# Editing a nanobody against a Cryobacterium Hpt domain-containing protein

The target, an Hpt domain-containing protein from Cryobacterium: MSSLVDPATLQRLRRDLGGDVAIQNRFVNDFLDLWHNRELRLCRALATADLEDADIVLLSIRSSSQMLGAVRLENTAGLLHRTLKDQDLPGCRQQLPRLAAVATDTCLALSRYIAR

The starting nanobody binder, numbered sequentially rather than by an antibody scheme: QVQLQESGGGLVQAGGSLRLSCTVSGRIDDNAVLGWFRQAAGKGREFVAAMIWRLGITYHTDSVKGRFTISKDSAKNTMYLQMNSLKPEDTAVYYCAHRVDYGFDDPESKYRNWGQGTQVTVSS

Backbone model:
């Protein structure tokens, strides 16, 4: 399995939060709990050409991915976000299947991380 | 669309306490941070403390550590800043502010919505 989540980034998050594993797990669980609704919100925003809402959702995906070391999801969302800034909605929609696939794998990896 | 209104400022003697309130209206996004900044006369706005709203995780600048506590009342959609052991250098206009994407780097430029501010004056 490719490296979907950078363990060093998760260790830095723990250190930045004072070494508190419980706070780190809250960020991971929060990400897992929100993903389905984030995906739906992004799909709706792109379908209705709501560029402002798509921007906000993509910022949420990118910031939480960066915080947790989900490098592949961060990069995939970043590419989609740049396409959105070019106002290329068909290009954004073409990228959604890959974003969803990377996100599914990322959520599985994070779930395994907190189950240890 | 988030709107912010501060209250609770005033005049207090050094060593005293005040509690500031920030009432929030509108939709708060999933990764939102609500923060407190302050601006002393003739100076720029500086970060004081913030809360990752949905998670309740808080952090603050070193100069207020142990003296200021940030909290919320979710039922009232209100954030608080409890300021204890106040010093004359805490004198400033205090602003609450909102950003839509969390991180622990809190430059003023990341905050999109601002309240009008409330004056805190600490006399010696």
């Amino acid at each position: 399995m490719s490296s979907l989540v950078d363990p060093a980034t998760l260790q830095r998050l723990r250190r930045d939060l004072g070494g508190d594993v419980a706070i780190q797990n809250r960020f991971v669980n929060d990400f897992l709990d929100l993903w389905h609704n984030r995906e739906l919100r992004l799909c709706r925003a792109l379908a209705t050409a709501d560029l402002e809402d798509a921007d906000i959702v993509l910022l949420s995906i990118r910031s939480s991915s960066q915080m947790l070391g989900a490098v592949r999801l961060e990069n995939t969302a970043g590419l989609l976000h740049r396409t959105l800034k070019d106002q290329d909605l068909p290009g954004c929609r073409q990228q959604l299947p890959r974003l969803a696939a990377v996100a599914t794998d990322t959520c599985l990896a994070l779930s395994r991380y907190i189950a240890r | 669309q988030v709107q912010l209104q501060e209250s609770g400022g005033g005049l207090v003697q050094a060593g005293g306490s005040l509690r500031l309130s920030c009432t929030v209206s509108g939709r708060i996004d999933d990764n939102a941070v609500l923060g407190w900044f302050r601006q002393a006369a003739g100076k720029g706005r500086e970060f004081v403390a913030a809360m990752i709203w949905r998670l309740g995780i808080t952090y603050h600048t070193d100069s207020v550590k142990g003296r200021f506590t940030i909290s919320k009342d979710s039922a009232k959609n209100t954030m608080y800043l409890q300021m204890n052991s106040l010093k004359p250098e805490d004198t400033a206009v205090y602003y609450c502010a909102h950003r839509v994407d969390y991180g622990f780097d809190d430059p003023e430029s990341k905050y999109r919505n601002w309240g009008q501010g409330t004056q805190v004056t600490v006399s010696s």

All structures and binding outcomes here were predicted from models of the complex, and none was measured.

## Round 1: L55Y and D101G

Consider L55Y with D101G, which greatly worsened predicted binding relative to the starting design. In CDR2, L55 had rested on target F27 and D30, with a backbone hydrogen bond to R26. Tyrosine lay against all three and hydrogen-bonded to D30 instead. In CDR3, glycine gave up D101's faint contact with target L59. Elsewhere, binder I52, R54 and Y102 lost packing against target F27, L34 and S64, respectively. Neither edit could be blamed individually, and the starting design remained the current lead.

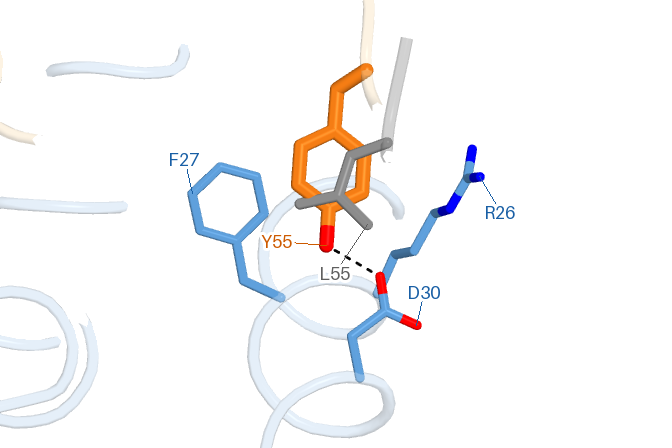
L55Y beside target R26, F27 and D30, with the old side chain gray, the new one orange and target residues blue. Here and below, any dashes link polar atoms that lie close in one sampled model; the description keeps to bonds found in a majority of the models.

## Round 2: L55R and I57Q

Relative to the current lead, L55R with I57Q was predicted to bind far worse, and no reliable pose emerged. Binder L55 and I57 had both covered target F27, with I57 also reaching I23. Polar replacements probably suited this greasy patch poorly, and arginine may have been repelled by target R26.

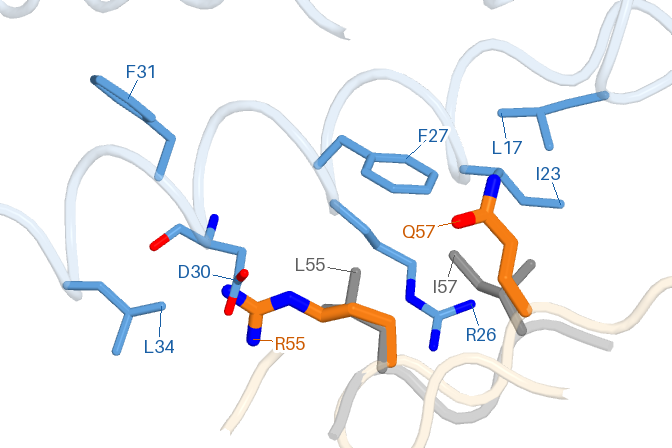
L55R and I57Q overlaid on the earlier pose, near target I23, R26, F27 and D30.

## Round 3: V100L, Y102I and G103L

Modelling V100L, Y102I and G103L together suggested much poorer binding, with no dependable placement on the target. Binder Y102 had spread across target F27, S64 and M67, while V100 and G103 only grazed the surface. Losing the broad ring or crowding CDR3 with leucines could each have contributed.

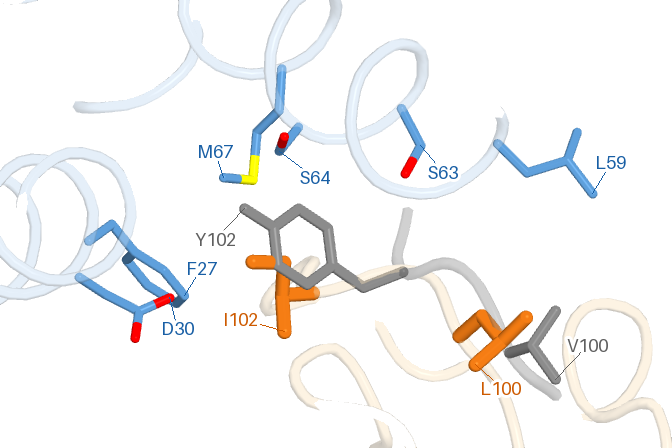
Y102I and V100L near target F27, L59, S64 and M67.

## Round 4: D101G

In the D101G variant, predicted binding was weaker than in the current lead, so the edit was dropped. Aspartate had brushed target L59 and S63, and glycine brushed only S63. Binder V100 gained packing on target I56 and Y102 gained a backbone hydrogen bond to S63, but binder N31 lost its hydrogen bond to target R38. That loss may have outweighed the gains.

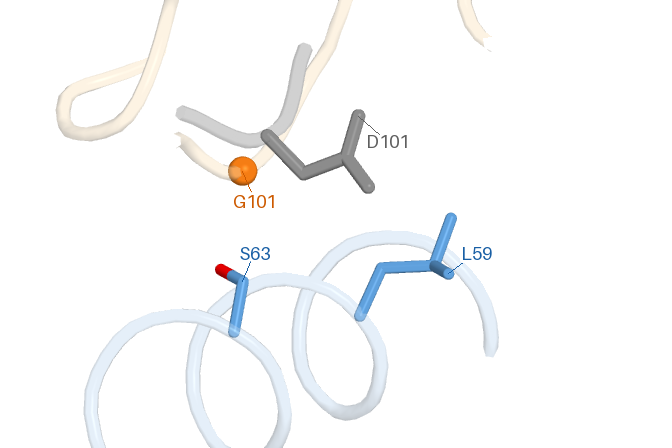
D101G beside target L59 and S63.

## Round 5: N31T and I57V

With N31T and I57V, predicted affinity rose, and this variant became the current lead. In CDR1, N31 had hydrogen-bonded to target R38, S63 and the backbone of S60. Threonine packed against and hydrogen-bonded to S60 alone, while binder D30 formed a salt bridge with R38. Valine at 57 kept target F27 and exchanged I23 for L17, and binder F104 gained contact with target D16. The shorter side chains may have seated the loops better, though their contributions could not be separated.

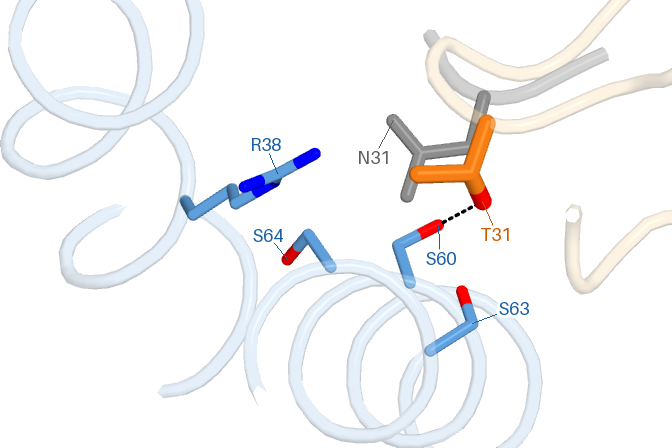
N31T among target R38, S60, S63 and S64.

## Round 6: R54Y

For R54Y, predicted binding moved sharply downward. In CDR2, R54 had formed a salt bridge with target D30 and lain against D30 and L34. Tyrosine made no lasting contact. This single edit suggested that a long, positively charged side chain mattered opposite that aspartate, and arginine stayed.

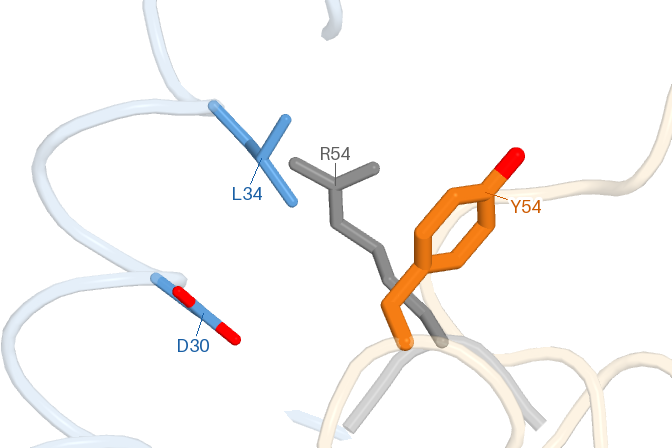
R54Y near target D30 and L34.

## Round 7: L55Y

Consider L55Y alone, which improved predicted binding and joined the current lead. Leucine's backbone hydrogen bond to target R26 gave way to a hydrogen bond with target D30, and the ring covered R26, F27 and D30. Tyrosine plausibly suited this mixed surface by offering both a flat face and a hydroxyl. The gain came although binder D29, R54 and V57 lost packing on target I56, L34 and F27, respectively. Unlike in round 1, N31T and I57V were present and D101G was absent.

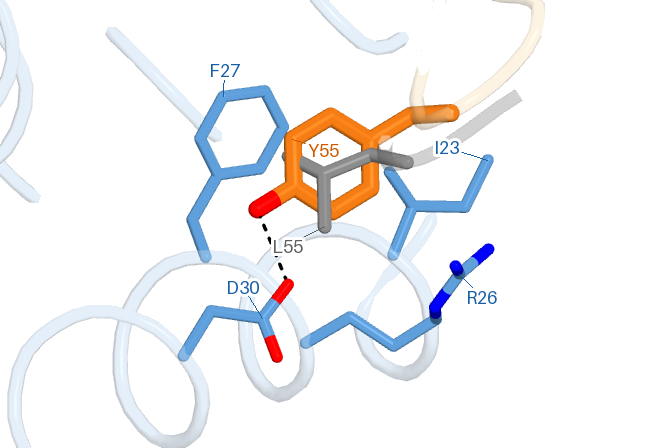
L55Y against target I23, R26, F27 and D30.

## Round 8: D29Y, V100F and R112L

Relative to the current lead, D29Y with V100F and R112L was expected to bind far worse, and its pose was uncertain. The edits removed the charges behind two salt bridges, binder D29 to target R41 and binder R112 to target D55. Phenylalanine may also have been too bulky where V100 had fitted against target I56 and L59.

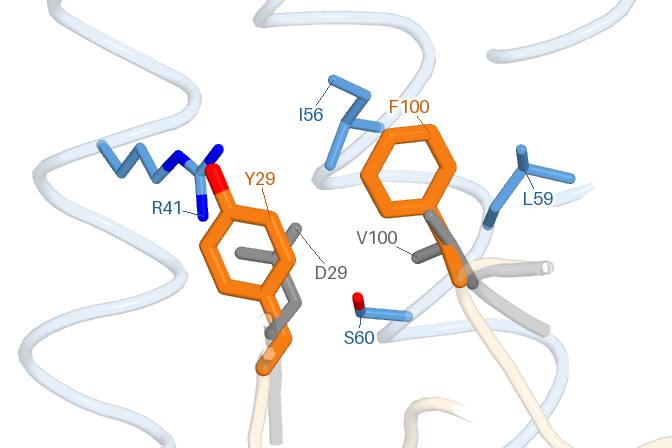
D29Y and V100F overlaid on the earlier pose, near target R41, I56, L59 and S60.

## Round 9: D30G, R54L and Y55M

Modelling D30G, R54L and Y55M together suggested far poorer binding and produced no trustworthy pose. Binder D30 had paired with target R38 and touched L34, while binder R54 and Y55 had both bonded to target D30. None of the replacement side chains could supply those polar interactions, a likely reason for the decline.

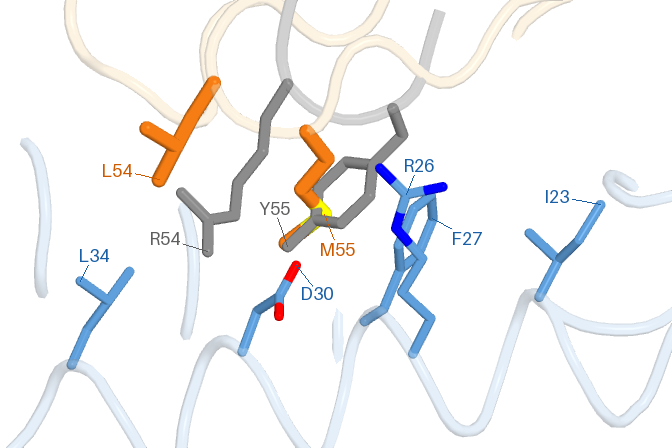
R54L and Y55M near target R26, F27, D30 and L34.

## Round 10: F104V

In the F104V variant, predicted binding was much weaker, and the binder could not be placed with confidence. In CDR3, F104 had lain against target D16 and M67. Valine is also hydrophobic but much shorter, so reach and ring area probably mattered here.

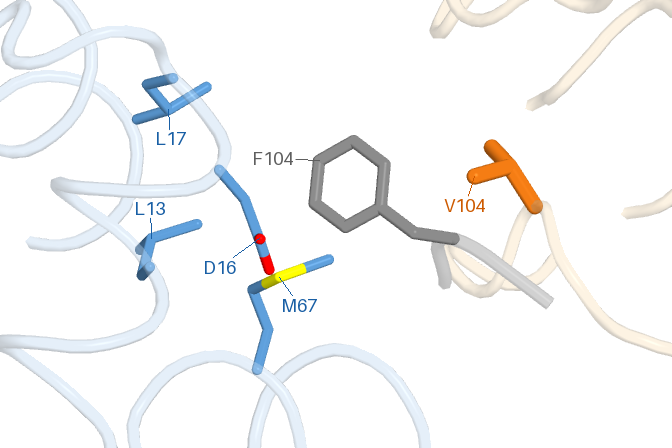
F104V overlaid on the earlier pose, near target L13, D16, L17 and M67.

## Round 11: D29E and Y55D

With D29E and Y55D, predicted affinity sank far below the current lead, leaving no settled pose. Glutamate preserved the charge that binder D29 had presented to target R41, but lengthened the side chain. Aspartate at binder position 55 removed the ring from target F27 and would have put a negative charge beside target D30. That seemed the likelier problem, though it was not tested alone.

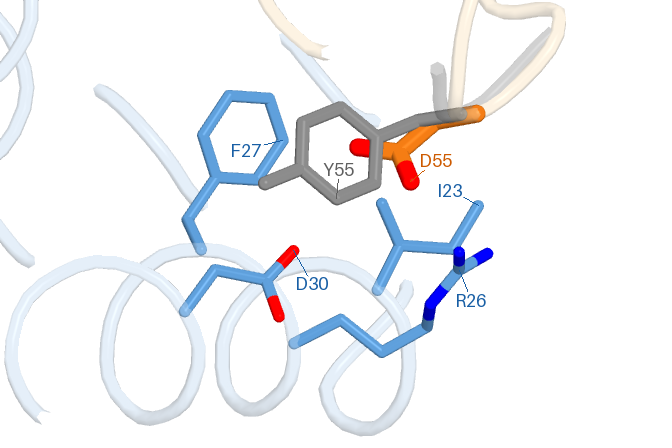
Y55D overlaid on the earlier pose, near target R26, F27 and D30.

## Round 12: V57I, D101G and K110E

For V57I with D101G and K110E, predicted binding fell steeply, and the pose was unresolved. Binder V57 had contacted target L17 and I23, D101 had rested on target L59, and K110 had no stable partner. The edits added bulk in CDR2, loosened CDR3 and reversed a charge, but the earlier contacts did not identify a cause.

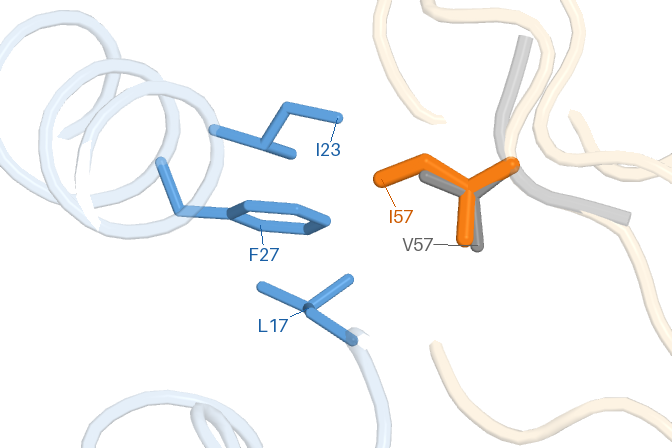
V57I overlaid on the earlier pose, near target L17, I23 and F27.

## Round 13: I52W

Consider I52W, which worsened predicted binding. In CDR2, isoleucine had only skimmed target F27 and M67, whereas tryptophan pressed against both. However, binder F104 lost M67, and Y102 lost packing on target S63 and S64 while gaining a backbone hydrogen bond to S63. The large ring apparently made its contacts at its neighbors' expense, and the edit was dropped.

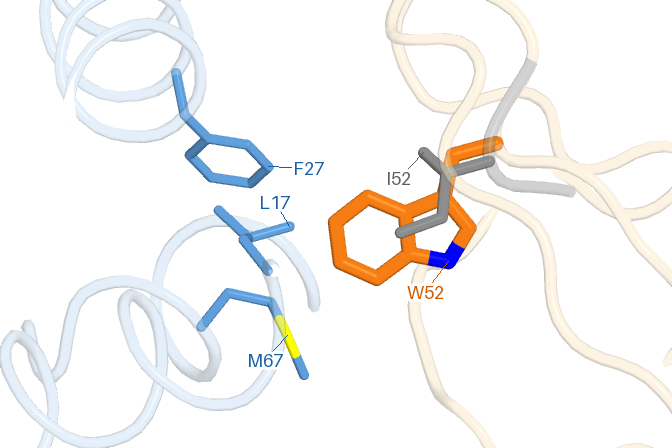
I52W beside target L17, F27 and M67.

## Round 14: T31L, V57I and V100A

Relative to the current lead, T31L with V57I and V100A was predicted to bind far worse, in a different pose. Binder position 31 lost its hydrogen bond to target S60 and merely grazed I23, R26 and F27. Isoleucine at 57 met target L13, L17 and M67 rather than L17 and I23, while alanine at 100 lost I56 and L59. Removing a hydroxyl and a hydrophobic contact together may have released the original arrangement.

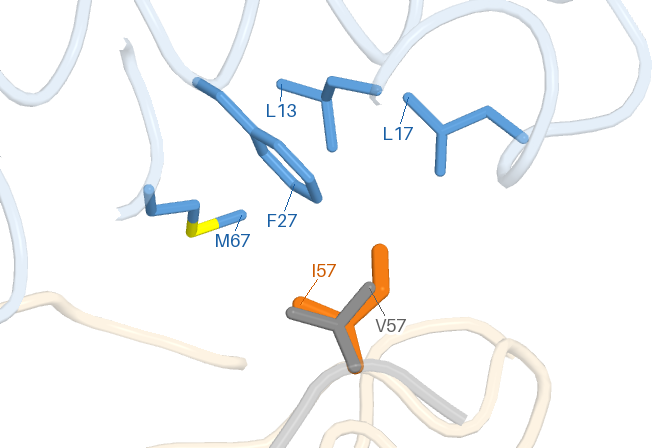
V57I near target L13, L17, F27 and M67, with the old binder overlaid on the new pose.

## Round 15: V57I, F104L and K110F

Modelling V57I, F104L and K110F together suggested much poorer binding. Isoleucine at 57 kept target L17 and traded I23 for F27, and phenylalanine gave the previously unengaged position 110 contacts with target R62, S63 and Q66. Leucine at 104, however, only brushed target L13, D16 and M67. As in round 10, losing that ring was a plausible cause.

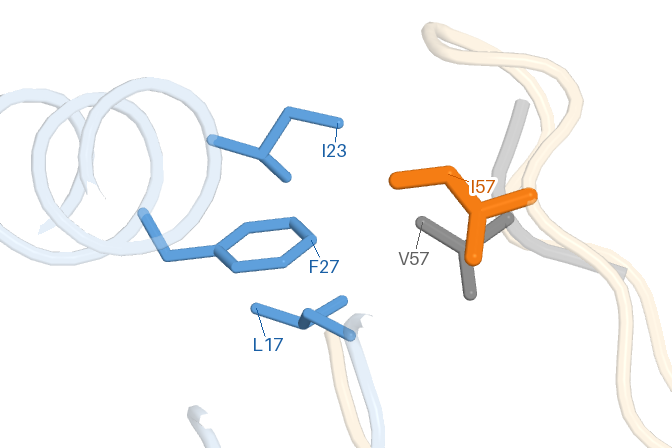
V57I beside target L17, I23 and F27.

## Round 16: D30E, D101T and Y102F

In the variant carrying D30E, D101T and Y102F, predicted binding was far weaker, with no convincing pose. Glutamate lengthened the binder's partner for target R38, and threonine put a branched side chain where D101 had met target L59. Phenylalanine removed the hydroxyl from Y102, which had contacted target F27, S63, S64 and M67. These modest changes were poorly tolerated together, for reasons the contacts left open.

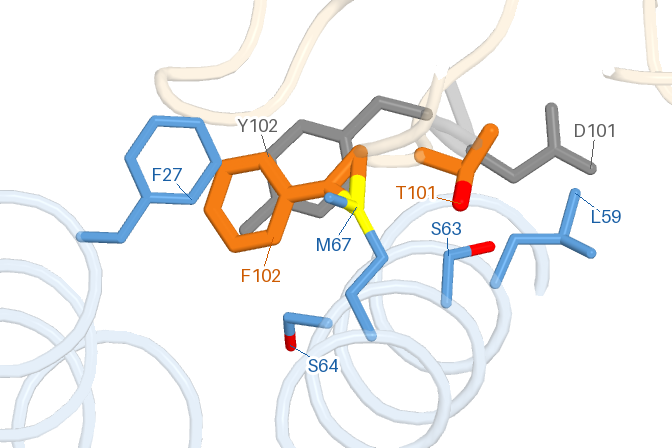
D101T and Y102F near target F27, L59, S63, S64 and M67.

## Round 17: I28L, L34V and D101G

With I28L, L34V and D101G, predicted affinity rose, and all three entered the current lead. Binder positions 28 and 34 in CDR1 had no persistent target contact before or after, and glycine only skimmed target L59 and S63. Yet binder D29 gained a hydrogen bond to target S60, Y102 gained a backbone hydrogen bond to S63, and binder R27 no longer sat near the like-charged target R41. The benefit probably came indirectly, through loop shape. D101G alone had been unfavorable in round 4, so its effect may have depended on the surrounding sequence.

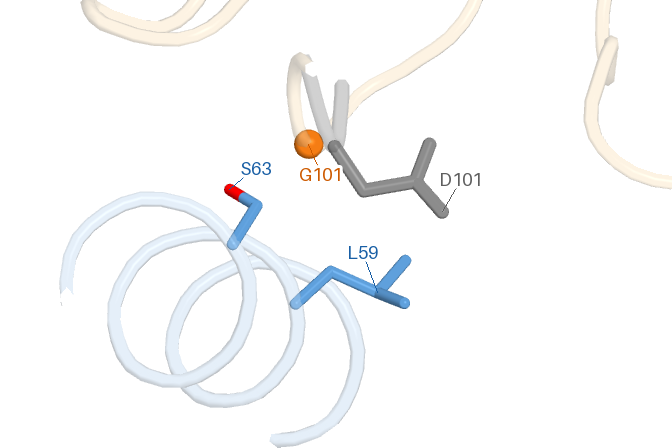
D101G near target L59 and S63.

## Round 18: Y55N and F104L

For Y55N with F104L, predicted binding dropped sharply and the pose shifted, so neither edit was kept. Asparagine left target R26, F27 and D30 and just grazed S63 and Q66. Leucine exchanged packing on target D16 and M67 for a backbone hydrogen bond to S60. Binder D29 also lost target R41 and S60, and V57 lost L17. The two rings had probably helped hold the binder's orientation.

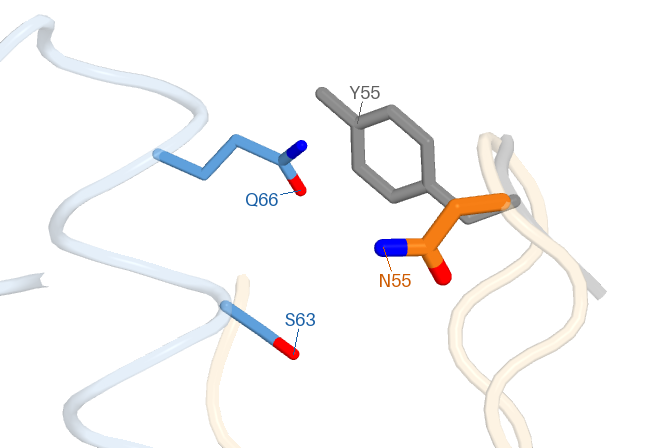
Y55N near target S63 and Q66, with the old binder overlaid on the new pose.

## What this target wants from a binder

The best design came from round 17 and carried I28L, N31T, L34V, L55Y, I57V and D101G. It was predicted to bind far better than the starting design, with a confidently modelled interface.

Its sequence: QVQLQESGGGLVQAGGSLRLSCTVSGRLDDTAVVGWFRQAAGKGREFVAAMIWRYGVTYHTDSVKGRFTISKDSAKNTMYLQMNSLKPEDTAVYYCAHRVGYGFDDPESKYRNWGQGTQVTVSS

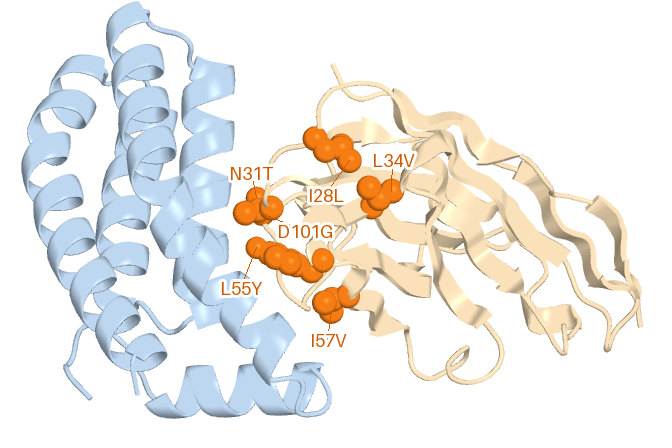
The final complex, with the target pale blue, the binder pale orange and side chains that differ from the start as orange spheres.

The predictions favored aromatic rings at three binder positions: Y55 across target R26, F27 and D30, Y102 across F27, S63, S64 and M67, and F104 against D16 and M67. Single edits supported positions 55 and 104, whereas Y102 was changed only in combination. Compact valines at 57 and 100 covered target L17 and the I56/L59 patch, respectively.

Around these, the predictions favored matched polar partners. Binder R54 paired with target D30, despite lying near the positive R26. Binder D29 paired with target R41, and binder R112 with target D55. Binder T31 and D29 both hydrogen-bonded to target S60, while binder D30 rested on target L34.

The predictions argued against shrinking the rings, removing salt-bridge charges, placing a charge at binder position 55 or crowding position 52 with tryptophan. Added contacts did not reliably improve predicted binding, and both L55Y and D101G appeared in favorable and unfavorable variants, so each edit needed judging within the whole design.